Side-chain swaps in a nanobody against YfcL

The target was the YfcL protein from Moritella: MSKATYQSKLMEKLDGFVEQGTSDQLFAAEYLHSHVIFATAKCENIGKIYPHDIKFQVVHSLRDALVANELTPRKQELVLSMWDAINNH

The starting nanobody, numbered sequentially along the chain, was: EVQLVESGGGLVQPGRSLTLSCAASGFDLSAFLMGWYRQAPGKQRELVAAILSGNTIYADSVKGRFTISRDNAKNSIYLQMNSLRPEDTALYYCARAGLIRGSGDYLYWGQGTQVTVSS

Predicted complex (target, then binder):
């Protein structure tokens, strides 16, 4: 599976929350969208082409955001739960 | 509504500097990926620099010369461009990551500001 195909699958799943999600789910989907786009751009910039590279970068940037206290504990749970759902299926 | 307004472009000689600004409204830019893209005539739009949660990335062609920064109090990002070269000539766009229903376009764009580097 290519890097582009993995990114596209993630975006498709996130886009579903725009159509049918609560405002909390929309927030989490847009938040994750930023991290996926950043991770993909970073992987392209350093020549990493596999889906696991993108996954690793997303996890890394989410961890940085958590350490920086960007989100309330409730929003953190929403974001991490959504990441698990879209990434593992 | 999401709005991005770029400014600071102009005509400059090679080796000189410019600072581009992007003022955001309708959202808090600190929670989103923000970036600078550029498009030269006849070329595809390309990423120049991006910032998310204190982390930055740069295109290889601008590393060491350009610096992206963020001012949360002014809800703005900046691009400091030093040691400008003719190949930096392009229309520079501010962008934010977002989901746009039904479009397949996952970025919000400003209108762009022109940078021309000419001897």
């Amino acid at each position: 599976m290519s890097k582009a195909t993995y990114q596209s699958k993630l975006m498709e799943k996130l886009d579903g929350f725009v159509e049918q999600g609560t405002s909390d789910q929309l927030f989490a989907a847009e938040y994750l969208h930023s991290h996926v786009i950043f991770a993909t751009a970073k992987c392209e910039n350093i020549g990493k082409i596999y889906p696991h590279d993108i996954k690793f970068q997303v996890v890394h940037s989410l961890r940085d955001a958590l350490v920086a206290n960007e989100l309330t504990p409730r929003k953190q749970e929403l974001v991490l739960s959504m990441w698990d759902a879209i990434n593992n299926h | 509504e999401v709005q991005l307004v770029e400014s600071g472009g102009g005509l400059v000689q090679p080796g000189r500097s410019l600072t581009l600004s992007c003022a955001a409204s309708g959202f808090d830019l600190s929670a989103f990926l923000m970036g600078w893209y550029r498009q030269a005539p006849g070329k595809q739009r390309e990423l120049v620099a991006a910032i998310l949660s204190g982390n930055t990335i740069y295109a290889d062609s601008v590393k060491g010369r350009f610096t992206i920064s963020r001012d949360n109090a002014k809800n703005s990002i900046y691009l400091q461009m030093n040691s400008l070269r003719p190949e930096d000539t392009a229309l520079y766009y501010c962008a934010r990551a977002g989901l746009i229903r039904g479009s397949g376009d996952y970025l919000y764009w400003g209108q762009g500001t022109q940078v021309t580097v000419s001897s």

Every structure and binding effect described here was predicted by computer, not measured.

The first mutant changed the binder's alanine 97 and glycine 98, both in CDR3, to proline. Ala97 had rested on target Ser34, and the Gly98 backbone had hydrogen-bonded to target His33. Carrying both prolines, the modelled complex appeared less stable than the starting design, which remained the reference, the best design so far. Neither proline could be placed reliably, so contacts offered no explanation.

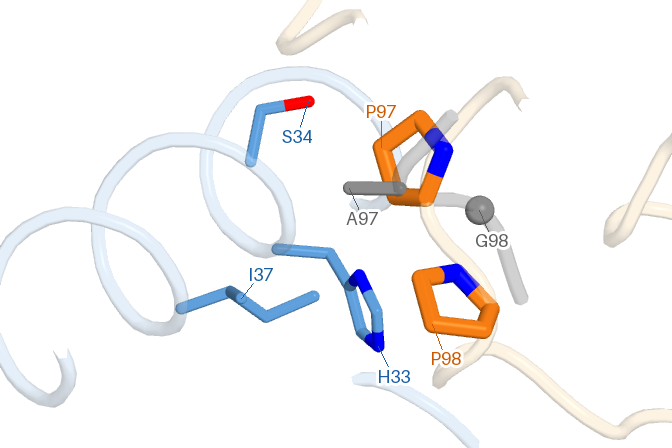
Prolines at binder positions 97 and 98 near target His33, Ser34 and Ile37, with old side chains gray, new ones orange and target residues blue. Dashes in these pictures mark polar contacts in a single prediction; only those that persist from model to model count as bonds in the text.

Next came alanine 31 to isoleucine in CDR1, where alanine had only grazed target Tyr31 and Ser34. In silico, the swap raised affinity, and this mutant became the reference. Ile31 lay against target Phe27, Tyr31 and Glu70, probably covering aromatic surface that a methyl group could hardly reach.

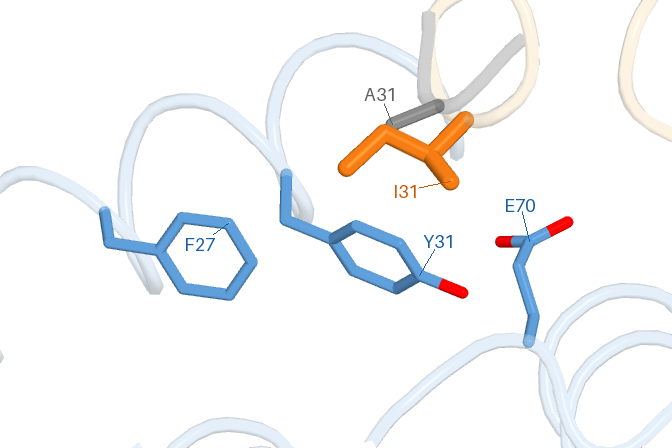
Alanine 31 to isoleucine, with target Phe27, Tyr31 and Glu70.

Arginine 96 to glutamate was paired with tyrosine 106 to leucine. Arg96 had formed a salt bridge with target Glu30, while Tyr106 had touched target Met11 and His33. Predicted affinity decreased relative to the reference. Glu96 only brushed target Ser34, and Leu106 found no lasting partner. The charge reversal, the lost aromatic packing or both could have been responsible.

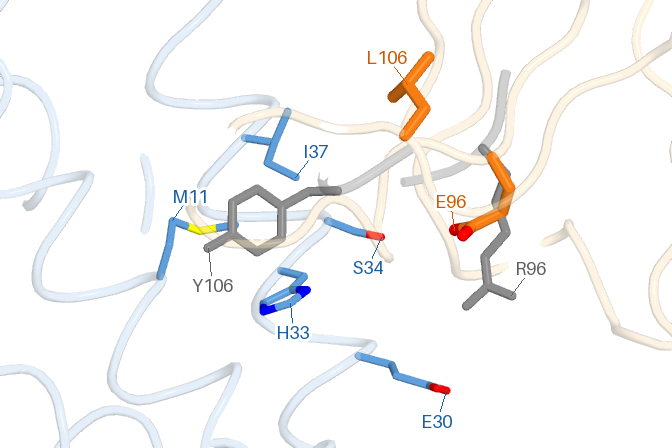
Arginine 96 to glutamate and tyrosine 106 to leucine, with target Met11, Glu30 and His33.

Threonine 56 to aspartate came with glycine 98 to leucine. Thr56 had skimmed target Phe38, and Gly98 had bonded to target His33. With these swaps, the modelled complex appeared about as stable as the reference, which was kept. Asp56 stayed peripheral, and Leu98 lost the backbone bond, suggesting that it was dispensable.

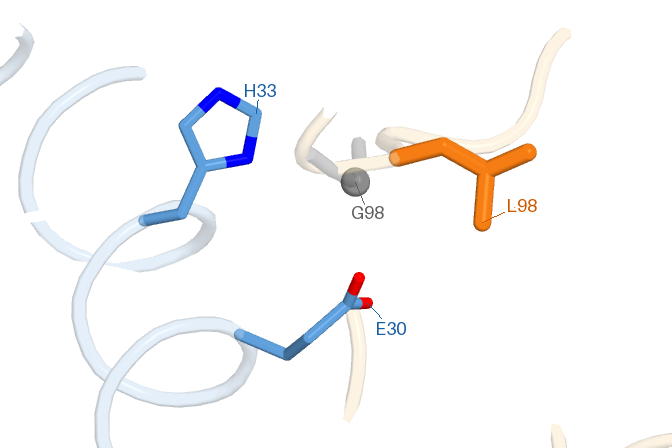
Glycine 98 to leucine, with target Glu30 and His33.

Another mutant changed leucine 33 to alanine and leucine 107 to phenylalanine. Leu33 in CDR1 had touched target Ser34, Ile37 and Phe38, whereas Leu107 in CDR3 had no stable contact. The pair was predicted to raise affinity and was carried forward. Ala33 kept a backbone hydrogen bond to target Ser34 but gave up Ile37, which the binder's Phe107 and Ala97 now covered. CDR2 also gained contacts with target Lys42 and Asn45, so the binder may have settled more snugly along that helix.

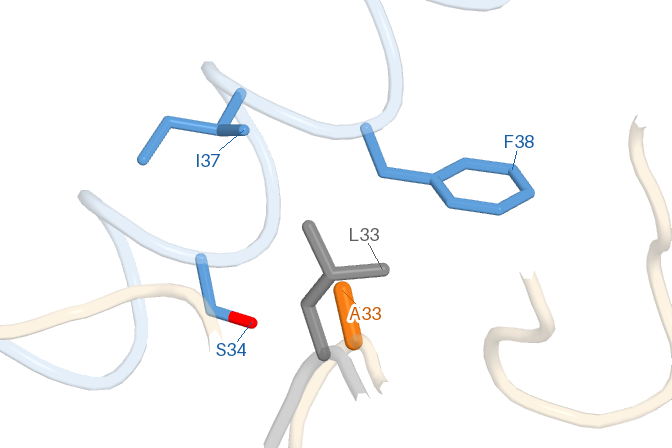
Leucine 33 to alanine, with target Ser34, Ile37 and Phe38.

Asparagine 55 to serine was then combined with glycine 98 to leucine, at positions contacting target Phe38 and His33, respectively. Computed affinity fell below the reference. Ser55 still met Phe38, but the backbone bonds from binder positions 56 and 98 disappeared. Since Leu98 had been tolerated earlier, suspicion fell on the shorter serine, although the background differed.

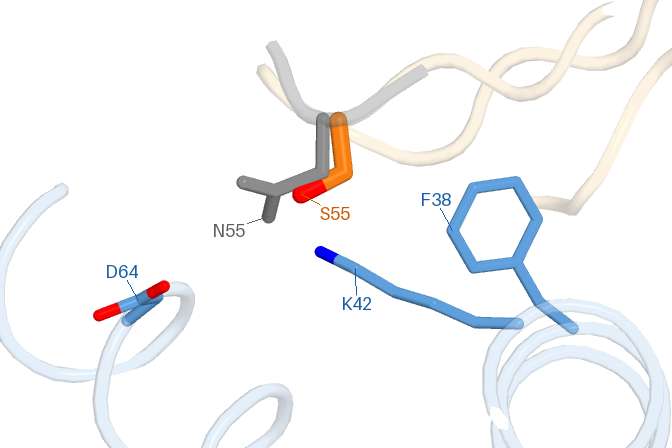
Asparagine 55 to serine, with target Phe38, Lys42 and Asp64.

Alanine 97 to proline returned, now with glycine 98 to lysine. Ala97 had sat against target Ser34 and Ile37, with Gly98 bonded to target His33. Carrying this pair, the modelled complex appeared more stable and became the reference. Pro97 kept alanine's contacts, Lys98 hardly reached His33, and binder Arg101 gained contact with target Asp15 as Tyr106 lost its bond there. Perhaps one proline steadied the loop where two had distorted it, but neither swap was tested alone.

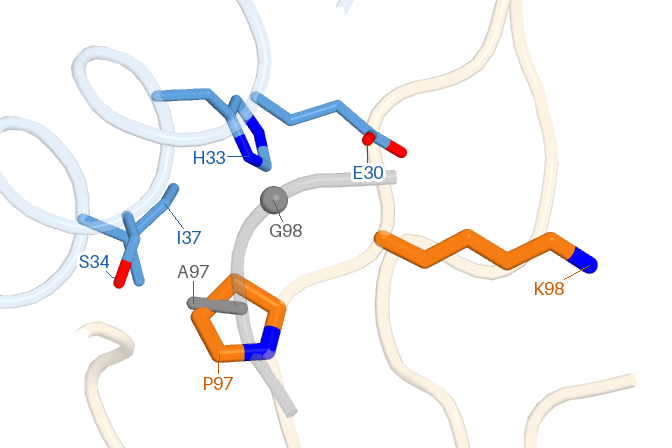
Alanine 97 to proline and glycine 98 to lysine, with target His33, Ser34 and Ile37.

The next swaps were isoleucine 57 to leucine and leucine 99 to phenylalanine. Ile57 had spanned target Phe38, Ala41, Lys42 and Asn45, while Leu99 had nestled among target Leu14, Val18, Ala29, Glu30 and His33. In silico, the pair lowered affinity. Leu57 lost Asn45, and Phe99 kept the same neighbors. Altered branching at 57 or an awkwardly fitting ring at 99 might explain it.

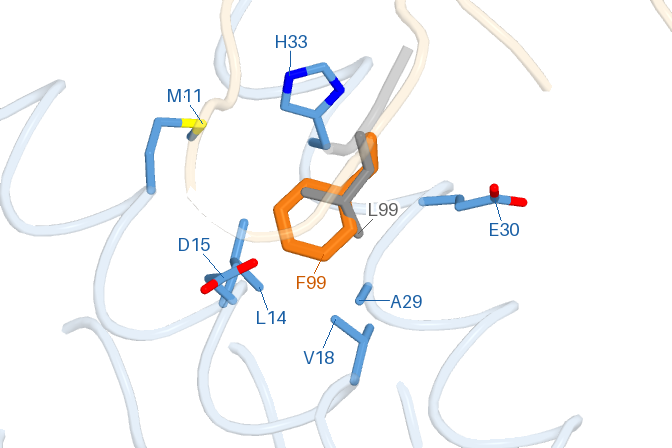
Leucine 99 to phenylalanine, with target Leu14, Val18, Ala29, Glu30 and His33.

Leucine 99 to alanine changed only the residue in that pocket. Predicted affinity dropped far below the reference. Ala99 touched target Ala29 and Glu30 and made a backbone bond to the latter, but no longer reached Leu14, Val18 or His33. The new bond apparently could not replace the burial of a larger hydrophobic side chain.

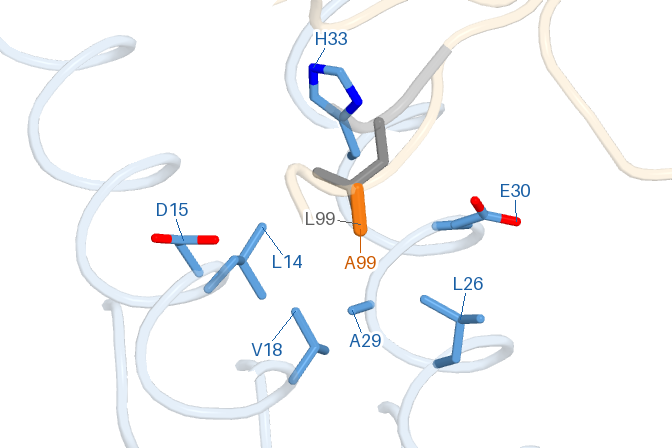
Leucine 99 to alanine, with target Leu14, Val18, Ala29, Glu30 and His33.

Leucine 99 to alanine was repeated alongside proline 97 to alanine, replacing the ring that lay on target Ser34 and Ile37. The modelled complex appeared much less stable than the reference. Ala97 shifted to target His33, and binder Lys98 gained a backbone bond there, but the underfilled pocket probably dominated again.

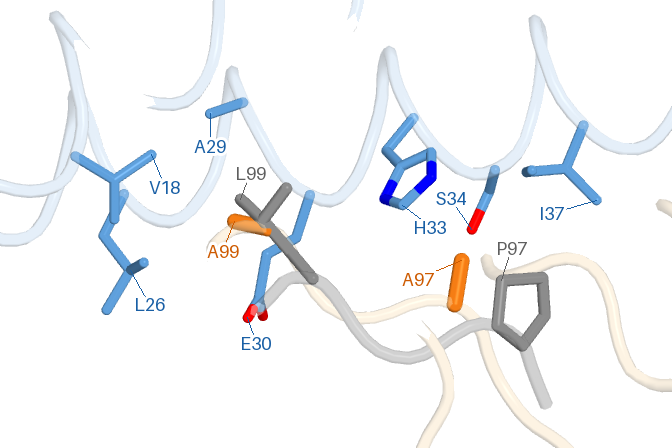
Leucine 99 and proline 97 to alanine, with target Val18, His33, Ser34 and Ile37.

Alanine 33 to threonine altered a residue facing target Ser34 and Phe38. The swap was predicted to leave affinity about unchanged, and the reference stayed. Thr33 added hydrogen bonds to Ser34, while binder Thr56 lost its bond to target Lys42. New polar contacts may merely have repaid the cost of shedding water.

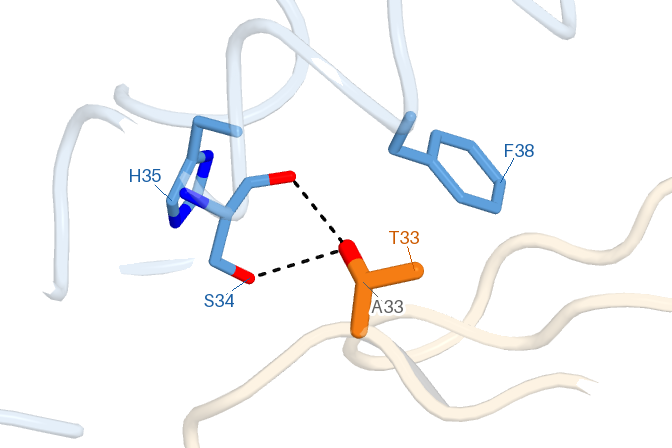
Alanine 33 to threonine, with target Ser34, His35 and Phe38.

Leucine 52 to tryptophan came with arginine 96 to tyrosine. Leu52 had leaned on target His35 and Phe38, and Arg96 had paired with target Glu30. Computed affinity decreased sharply relative to the reference. Trp52 reached further, to target Lys42 and Ser61, but the salt bridge vanished and binder Ala33 lost its hold on target Ser34. The bulky ring may have pried the surfaces apart, compounding the lost charge pair.

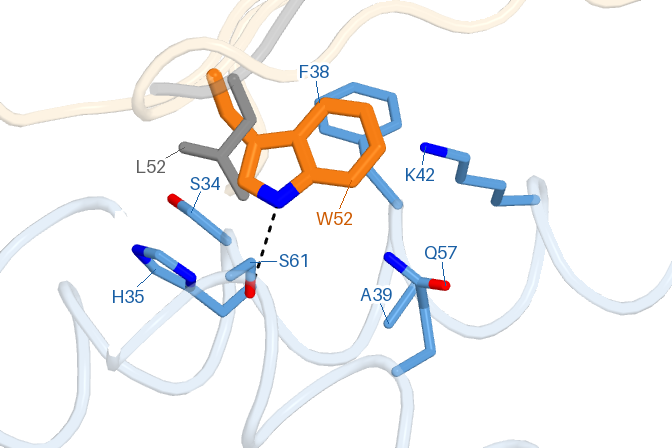
Leucine 52 to tryptophan, with target His35, Phe38, Lys42 and Ser61.

In CDR1, phenylalanine 32 to tyrosine was joined by alanine 33 to leucine. Phe32 had touched target Glu30, and Ala33 target Ser34 and Phe38. The modelled complex appeared about as stable as the reference, so neither swap was kept. Tyr32 stayed on Glu30, and Leu33 regained target Ile37. This tolerance hinted that the earlier gain had not depended simply on shrinking residue 33.

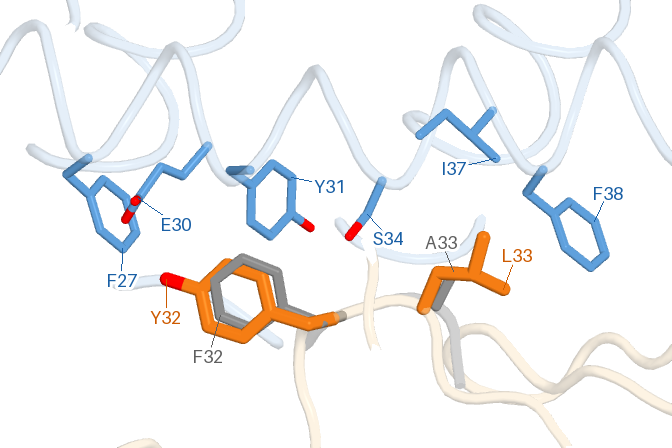
Phenylalanine 32 to tyrosine and alanine 33 to leucine, with target Glu30, Ser34, Ile37 and Phe38.

Phenylalanine 32 to tyrosine, beside target Glu30, was also tried with isoleucine 51 to phenylalanine, at the fringe of target Phe38. In silico, affinity hardly moved, and the reference stood. Phe51 remained marginal, while Tyr32 added target Tyr31 and Ser34. Binder Arg96 lost its salt bridge, possibly cancelling any benefit.

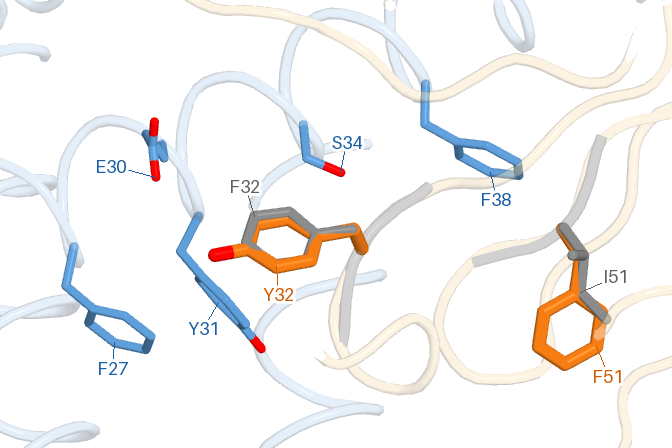
Phenylalanine 32 to tyrosine and isoleucine 51 to phenylalanine, with target Glu30, Tyr31, Ser34 and Phe38.

Leucine 52 to serine accompanied isoleucine 100 to histidine. Leu52 had covered target His35 and Phe38, while Ile100 had grazed target Asp15 and Val18. Predicted affinity decreased relative to the reference. His100 gained a backbone bond to Asp15, but Ser52 lost His35, suggesting that a small polar residue left this patch poorly covered.

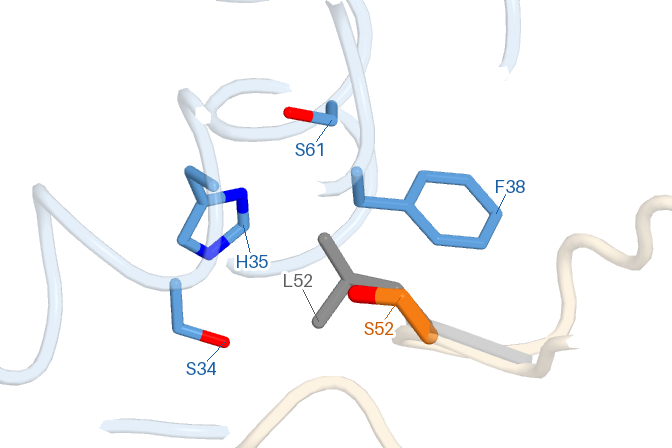
Leucine 52 to serine, with target His35 and Phe38.

Isoleucine 31 to leucine was paired with tyrosine 58 to phenylalanine. Ile31 had contacted target Phe27, Tyr31 and Glu70, and the Tyr58 backbone had bonded to target Asn45. Carrying both, the modelled complex appeared about as stable as the reference, which was retained. All those contacts survived, presumably because leucine offered similar bulk and the backbone bond needed no hydroxyl.

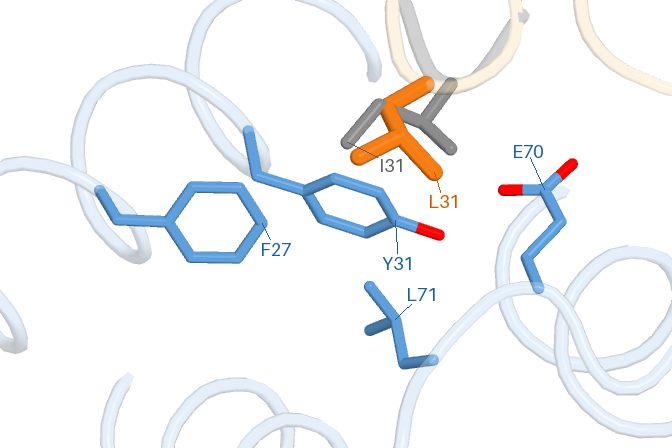
Isoleucine 31 to leucine, with target Phe27, Tyr31 and Glu70.

The best design carried Ile31, Ala33, Pro97, Lys98 and Phe107, and was predicted to bind far better than the start, with a confidently modelled interface: EVQLVESGGGLVQPGRSLTLSCAASGFDLSIFAMGWYRQAPGKQRELVAAILSGNTIYADSVKGRFTISRDNAKNSIYLQMNSLRPEDTALYYCARPKLIRGSGDYFYWGQGTQVTVSS

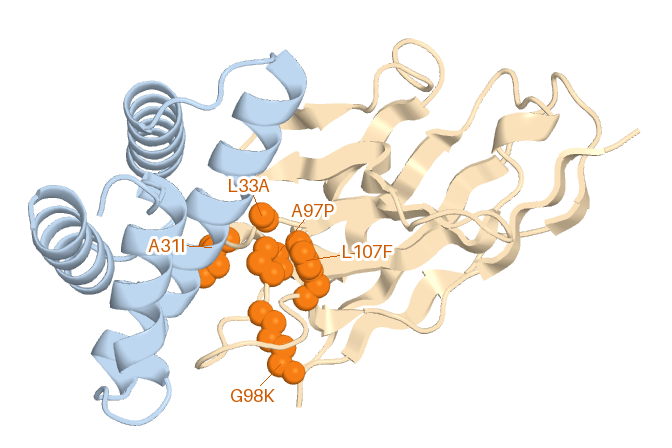
The final complex, with the target pale blue, the binder pale orange and side chains that differ from the start as orange spheres.

Against this target, the predictions favored well-fitted aliphatic side chains on the binder. The clearest cases were leucine at 99, in the pocket by target Leu14 and Val18, and isoleucine or leucine at 31, against target Phe27 and Tyr31. Paired swaps gave less direct support for Leu52 and Ile57 around target Phe38, Asn55 bonding to target Asp64, and a positive Arg96 opposite target Glu30. Pro97 and Phe107 both covered target Ile37, though each arrived with a partner swap. Binder position 32 accepted phenylalanine or tyrosine, and 33 accepted alanine, threonine or leucine, all keeping the backbone bond to target Ser34.

The predictions strongly disfavored shrinking the binder's Leu99 to alanine. They also went against mutants with prolines at both 97 and 98, a replacement for Arg96, or a very large or small residue at 52. Extra contacts and hydrogen bonds were no guarantee of better predicted binding.